# Minibinder variants against restriction alleviation protein Lar

The target was restriction alleviation protein Lar, or possibly one domain of it. Its site consisted mainly of β-strands, with some loop residues alongside.

Target sequence: MAFAVARTPDEALLYAELAPCEDCGALATEWKQGLTSVDGELAISYLAACPGCGAGRELLFGMPAQETAPGPFPTFGGEEPSEIFDAGQWLEIADNAARDVPIDDAAEAGRRLALARAAVDEVVKFIPAGEHAVPDDAFWTEQGSRLRAGEPGRFRLERLLVVRDSYRGDA

Starting binder, 65 residues: RPRNEAPRRPVKSWREAVRTVRALFERDKNDPELKDTQWFVEPTPDGGFDLIAFSEEEFEERRHQ

Backbone model:
Amino acid sequence: MAFAVARTPDEALLYAELAPCEDCGALATEWKQGLTSVDGELAISYLAACPGCGAGRELLFGMPAQETAPGPFPTFGGEEPSEIFDAGQWLEIADNAARDVPIDDAAEAGRRLALARAAVDEVVKFIPAGEHAVPDDAFWTEQGSRLRAGEPGRFRLERLLVVRDSYRGDA
Amino acid sequence: RPRNEAPRRPVKSWREAVRTVRALFERDKNDPELKDTQWFVEPTPDGGFDLIAFSEEEFEERRHQ
Repeated sequence: MAFAVARTPDEALLYAELAPCEDCGALATEWKQGLTSVDGELAISYLAACPGCGAGRELLFGMPAQETAPGPFPTFGGEEPSEIFDAGQWLEIADNAARDVPIDDAAEAGRRLALARAAVDEVVKFIPAGEHAVPDDAFWTEQGSRLRAGEPGRFRLERLLVVRDSYRGDA
Repeated sequence: RPRNEAPRRPVKSWREAVRTVRALFERDKNDPELKDTQWFVEPTPDGGFDLIAFSEEEFEERRHQ
């Protein structure tokens, strides 16, 4: 299978909701999940109509080799790092989730901080055991590489753990 | 014809959905009318899912809506 694996539905949907339409750049939030066969192999599909231009959109993901146990949102995967977001993208997801957390909606604040904490955990998964920083091969997108280049110190293990612990909304 | 007349197959978990769809693809792989069947996987309020079959022609229609 040539498709990158989305480890869980939460990870796949997050990717789909952040993926801009190739024709107009709009983000879609109403994705239908499906299962399809491509060249005899099962794949996970996400289908939407672009809200900006009406184009049909399809994203395909490979099947995970192991399922992560069910859990509350967000459950992005087990111990293995993501195949669909690089380390820089995950850190930016954390930053965005923690930006402007509402003080007048405790449930939403809790969800935002849980997302931010989980996203920092995803960055940490790229660090091999015994190492102290995210390796260069964990940055494979222009977006992620740009963040690494501008703020390389943010990808040190010690700093990531401090940031993750600062997002304690649902301990 | 209403689009929601297609049979729904309830399953209790994502694992069961995957197992069921894989078995259906294997059963139907040599049937020229069914081999390209695709499946929506819709969550249900009880925490399970409904599997809903659709054709390649219906899939293309949904891609453009």

Every structure and outcome here reflects a computational model's view of the interface, and none was measured in a lab.

In the starting complex, the binder's strand 2 paired with the target backbone at Q33 and L35. Binder helix 1 lay over target L35, L42, I44 and M63, while helix 2 reached target L47. Each design was made from, and compared with, the best one so far, called the reference.

## Strand 2 and its neighbors

Design 1 carried Q38V+F59Y. Binder Q38, on strand 2, had hydrogen-bonded to and packed against target T36, and F59, on helix 2, had rested on target L47. Predicted binding was weaker. The binder could not be placed reliably, so there were no contacts to explain the drop or separate the mutations.

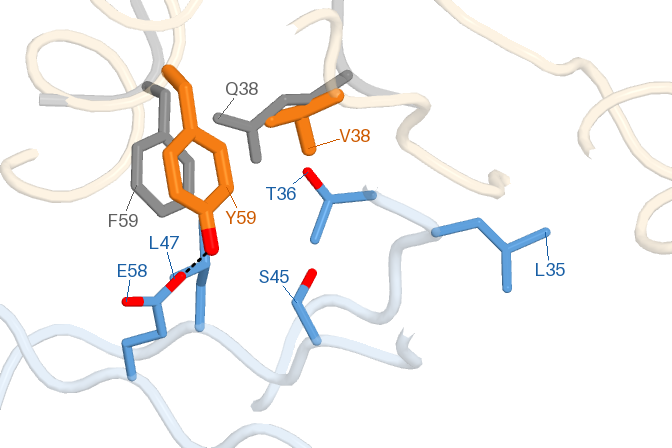
Q38V+F59Y near target T36 and L47, with old side chains gray, new ones orange and target residues blue. The close-ups each come from a single predicted structure, whose polar contacts are dashed; the discussion ignores those that don't recur across predictions.

Design 2 introduced F40L on strand 2, where the phenylalanine had lain against target K32 and L47. The mutation was predicted to strengthen binding greatly, and this became the reference. Leucine only grazed target K32, Q33, G34 and L47, while helix 1 exchanged several contacts, with binder R15 reaching target P70 and V21 reaching target L42. A smaller side chain may have let the paired strands settle more comfortably.

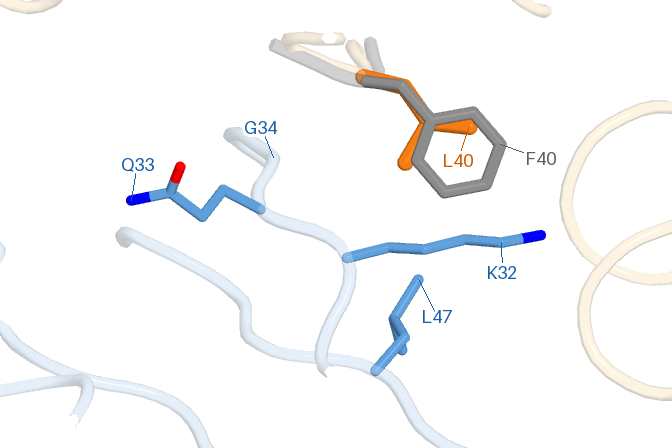
F40L beside target K32, Q33, G34 and L47.

## Helix 1 and the adjoining strand

In design 3, R15K replaced a helix 1 arginine that formed a salt bridge with target E67 and touched P70. Predicted binding was much weaker. Lysine kept the bridge but missed P70, and binder R22 lost its contacts with target M63 and the P64 backbone. Charge alone was apparently insufficient to preserve this reference's arrangement against the loop.

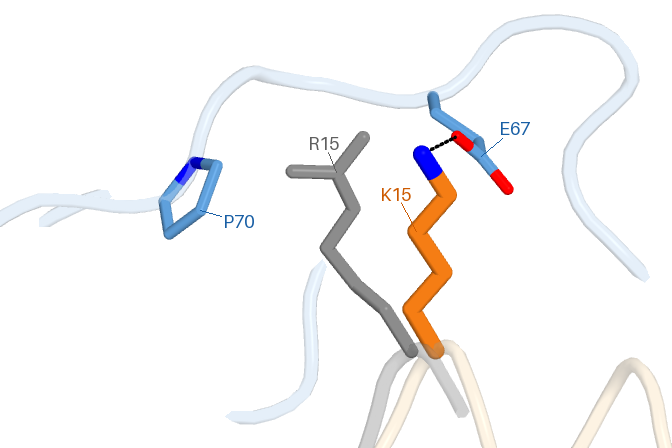
R15K with target E67 and P70.

Design 4 made F25M in helix 1, exchanging a ring that covered target S37, G40, E41 and L42. This was predicted to weaken binding. Methionine retained only S37 and L42, suggesting that a flexible chain covered the patch less well than a broad ring.

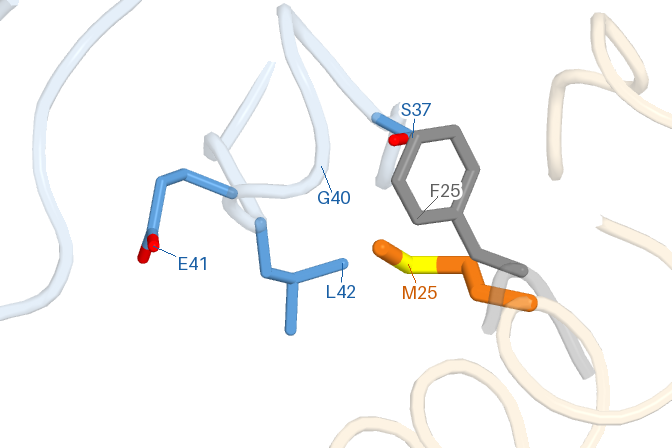
F25M near target S37, G40, E41 and L42, with the old binder laid onto the new pose.

Design 5 combined V18S+R19L in helix 1. Binder V18 had lightly touched target L35 and M63, and R19 had just reached target E67. The pair was predicted to weaken binding greatly. The binder shifted: S18 made only glancing contacts, L19 made no lasting ones, and R15 lost its salt bridge to target E67. A hydroxyl facing hydrophobic residues or the loss of positive charge near E67 could have contributed.

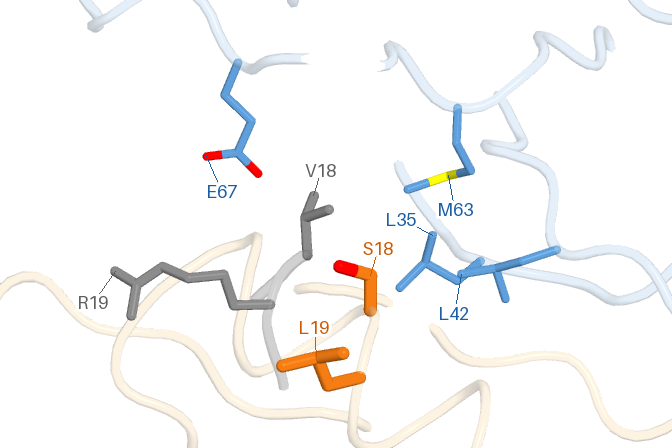
V18S+R19L with target L35, L42, M63 and E67.

Design 6, F25I+L40T, changed both the ring over target S37 and L42 and the leucine grazing target K32 and L47. Predicted binding was far weaker, and no dependable pose emerged. Both replacements branch close to the backbone and may have fitted poorly, but their effects could not be separated.

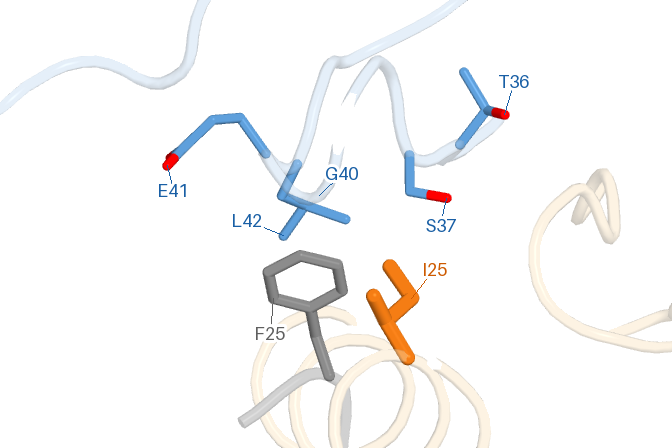
F25I beside target T36, S37, G40, E41 and L42.

## The strand pairing and both helices

Design 7 brought in W39Y+R63I. On strand 2, binder W39 had packed against target L35 and shared a backbone hydrogen bond with it, while R63 on helix 2 had formed a salt bridge with target E58. Predicted binding was stronger, and both mutations entered the reference. Y39 kept the backbone bond, and I63 settled against target L47, A48 and A49. That hydrophobic packing plausibly outweighed the lost bridge, although neither mutation was tested alone.

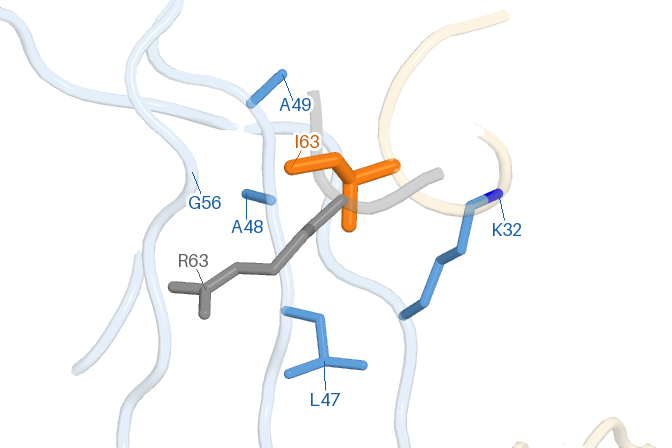
R63I near target L47, A48 and A49, with the old binder laid onto the new pose.

Design 8 made L40P at the strand 2 leucine, which now rested against target K32. Predicted binding became much weaker. The model gave no trustworthy placement, possibly because proline, with its constrained backbone and missing amide hydrogen, distorted the pairing strand.

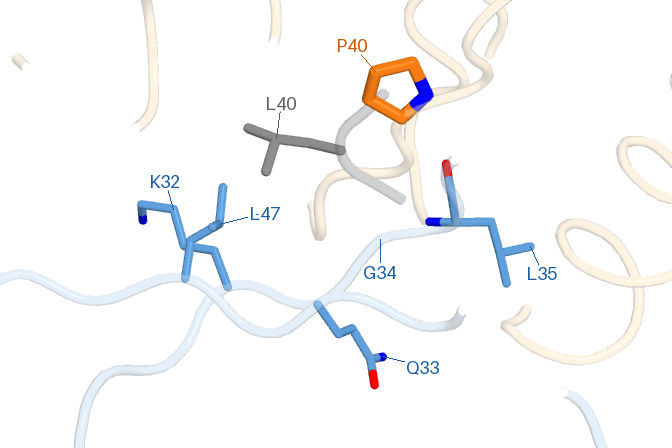
L40P with target K32, Q33, G34, L35 and L47.

In design 9, F25N replaced the helix 1 ring, now lying on target T36, S37 and L42. The change was predicted to weaken binding. Asparagine merely brushed S37 and L42, and a hydrogen bond gained between binder Q38 and target T36 apparently did not make up for the lost packing.

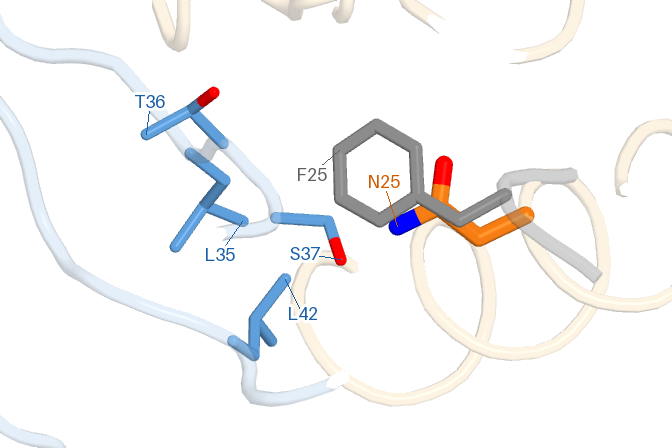
F25N beside target L35, T36, S37 and L42.

Design 10 carried V41I. This strand 2 valine had bonded to the backbone of target Q33 and nestled against G34 and L35. Predicted binding was weaker. Isoleucine made the same contacts, so they did not explain the result, though space for an extra methyl group may have been limited.

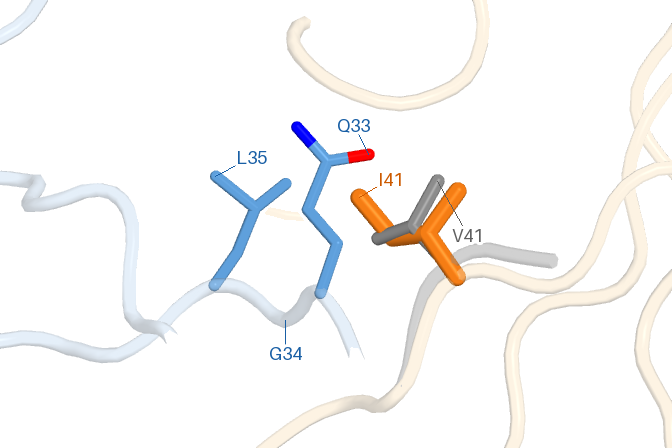
V41I against target Q33, G34 and L35.

Design 11 introduced F59K in helix 2, where the ring had contacted target L47 and G56. Predicted binding was stronger, making this the new reference. K59 formed a salt bridge with target E58, the former partner of binder R63. Pairing that acidic side chain again was probably worth more than the ring's packing.

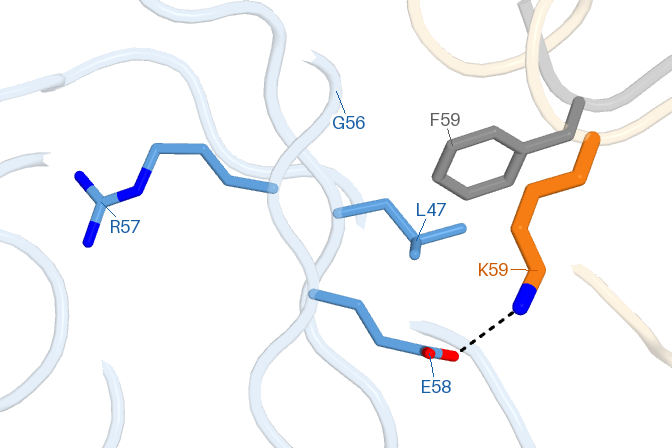
F59K with target L47, G56, R57 and E58.

Design 12, R15S+V41E, changed the arginine bridging to target E67 and the valine against target G34 and L35. Together they were predicted to weaken binding. S15 made a hydrogen bond to E67 in place of the salt bridge. E41 kept its backbone pairing and added contacts with target Q33, which binder W14 no longer packed against. Either the lost charge pair or a carboxylate beside hydrophobic L35 might have been responsible.

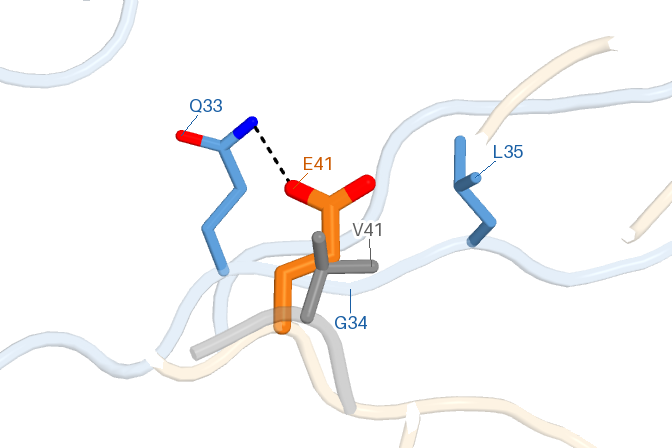
V41E beside target Q33, G34 and L35.

Design 13 combined R22Y+F25L in helix 1. Both original residues had touched target L42, and F25 also covered T36 and S37. Predicted binding was weaker. Y22 found no consistent partner and L25 retained only S37, so reduced coverage of L42 was a likely cause.

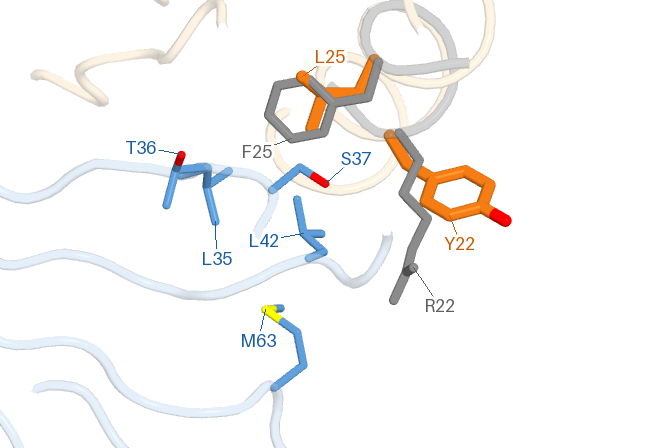
R22Y+F25L near target T36, S37, L42 and M63.

Design 14 applied L40P to the reference containing K59, in which the leucine still leaned on target K32. It was predicted to weaken binding greatly. Once more the binder had no reliable pose, consistent with proline disturbing strand 2.

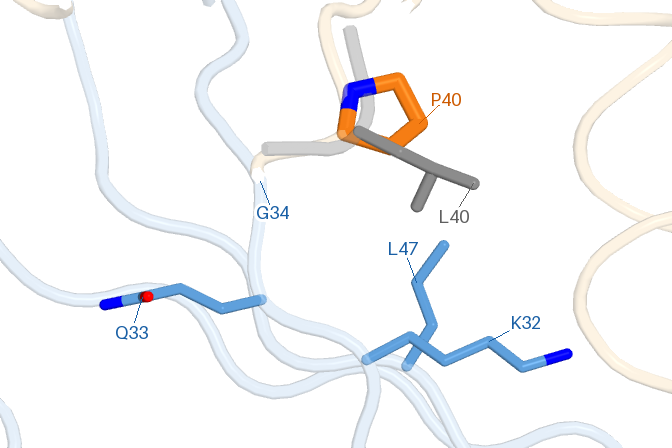
L40P near target K32, Q33, G34 and L47.

In design 15, R22Y+F25Q replaced the helix 1 arginine on target L42 and the ring over T36, S37 and L42. The result was weaker predicted binding. Y22 did pack against L42 this time, but Q25 only skimmed its patch, and binder R15 lost its salt bridge to target E67. Losing the ring fitted the other results at position 25, while the tyrosine's own effect remained unknown.

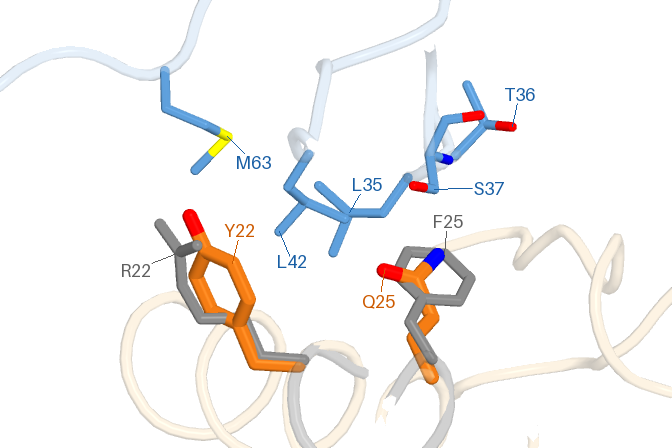
R22Y+F25Q with target T36, S37, L42 and M63.

Design 16 made R62V in helix 2, where arginine had only slight contact with target K32. Predicted binding was essentially unchanged, and the reference kept R62. V62 hydrogen-bonded to K32 through its backbone, and the side chain here appeared to matter little.

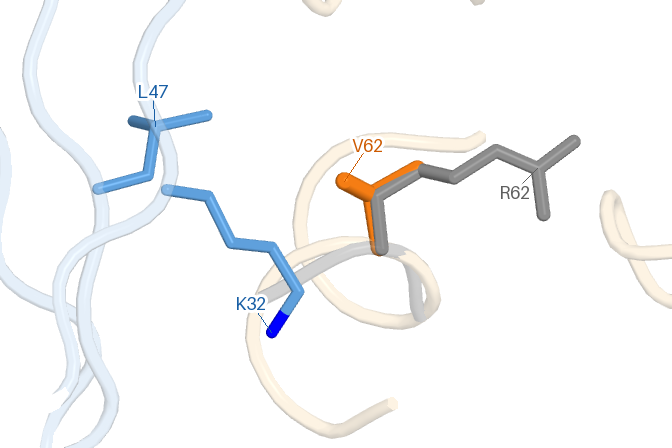
R62V beside target K32 and L47.

Design 17 carried V21N+R22P, at helix 1 positions that had rested on target L35 and L42, respectively. Predicted binding was far weaker. Neither new residue held a contact, and the binder moved, bringing its V11 to target Q33 while breaking the bridge from its R15 to target E67. Proline may have disrupted the helix, and asparagine was probably a poor partner for leucine.

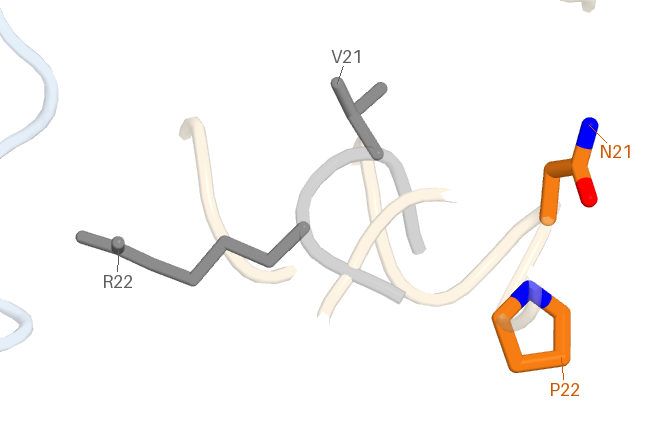
V21N+R22P, with the old binder laid onto the new pose and no target residue near enough to draw.

Design 18 combined Y39F+K59H. Binder Y39 had paired with the backbone of target L35, and K59 had bridged to target E58. The mutations were predicted to weaken binding sharply. F39 kept the backbone bond, but H59 had no stable contact, and binder Q38 gained hydrogen bonds to target S45 and E58. Histidine is mostly uncharged, making the lost salt bridge a plausible cause, though the missing tyrosine hydroxyl could also have mattered.

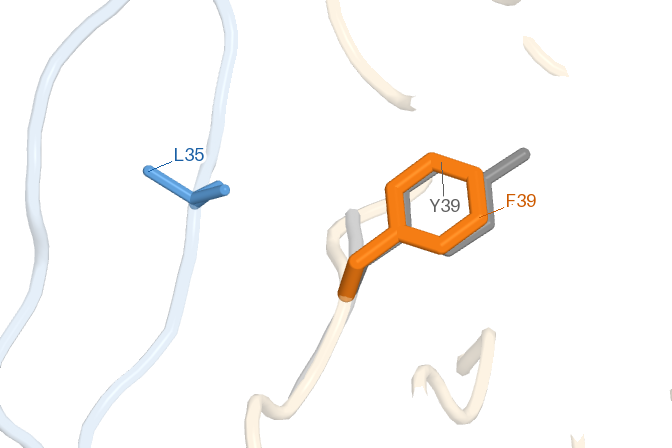
Y39F next to target L35.

Design 19 made R15K in the current reference, whose arginine touched target E67 and formed a salt bridge with it. Predicted binding stayed about the same, and R15 was retained. Lysine made only marginal contact with E67. Unlike in design 3, the arginine had no packing against target P70 to lose, which may explain the different outcome.

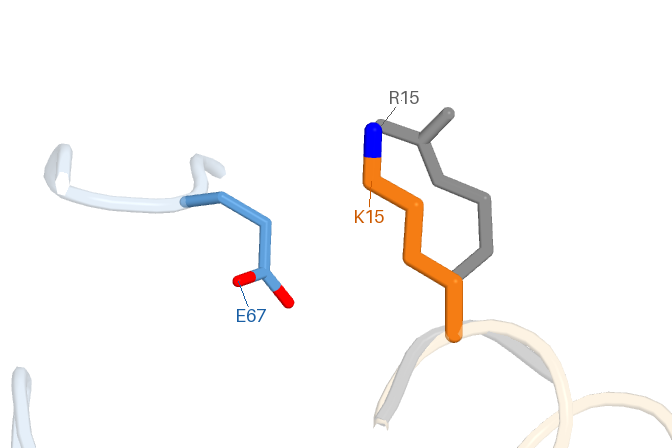
R15K with target E67.

## The whole interface

The best overall was design 11, which carried F40L+W39Y+R63I+F59K. Its predicted binding was much stronger than that of the starting binder, and its interface was modelled with confidence.

Final sequence: RPRNEAPRRPVKSWREAVRTVRALFERDKNDPELKDTQYLVEPTPDGGFDLIAFSEEEKEERIHQ

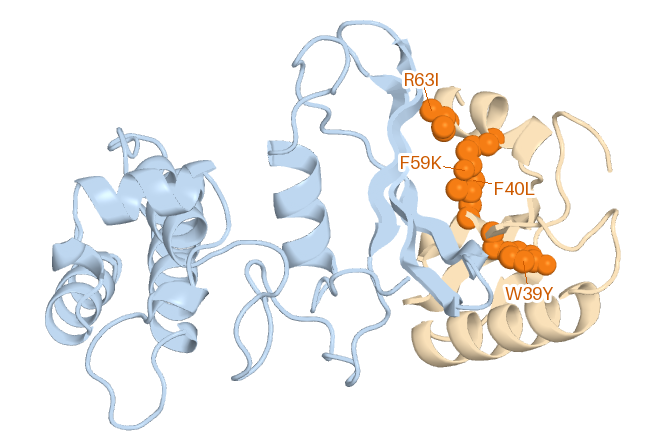
The final complex, with the target pale blue, the binder pale orange and side chains that differ from the start as orange spheres.

The predictions favored an intact strand 2, with binder positions 39 and 41 bonded to the backbone of target L35 and Q33. The preferred strand had tyrosine at 39, leucine rather than phenylalanine at 40, and a compact valine at 41. On helix 1, binder W14, V18, V21 and R22 covered the hydrophobic surface of target L35, L42, I44 and M63, and position 25 did best with an aromatic ring. Arginine at binder 15 was the safest partner for target E67, although its advantage over lysine depended on the surrounding design. On helix 2, the favored combination was a positive K59 facing target E58 and a hydrophobic I63 against target L47, A48 and A49, while binder position 62 tolerated valine.

The predictions argued against proline in the pairing strand, isoleucine at binder 41 and nonaromatic residues at binder 25. With less certainty, because these mutations came in pairs, they also disfavored proline in helix 1, polar residues at binder 18 and 21, glutamate at 41 and histidine in place of K59.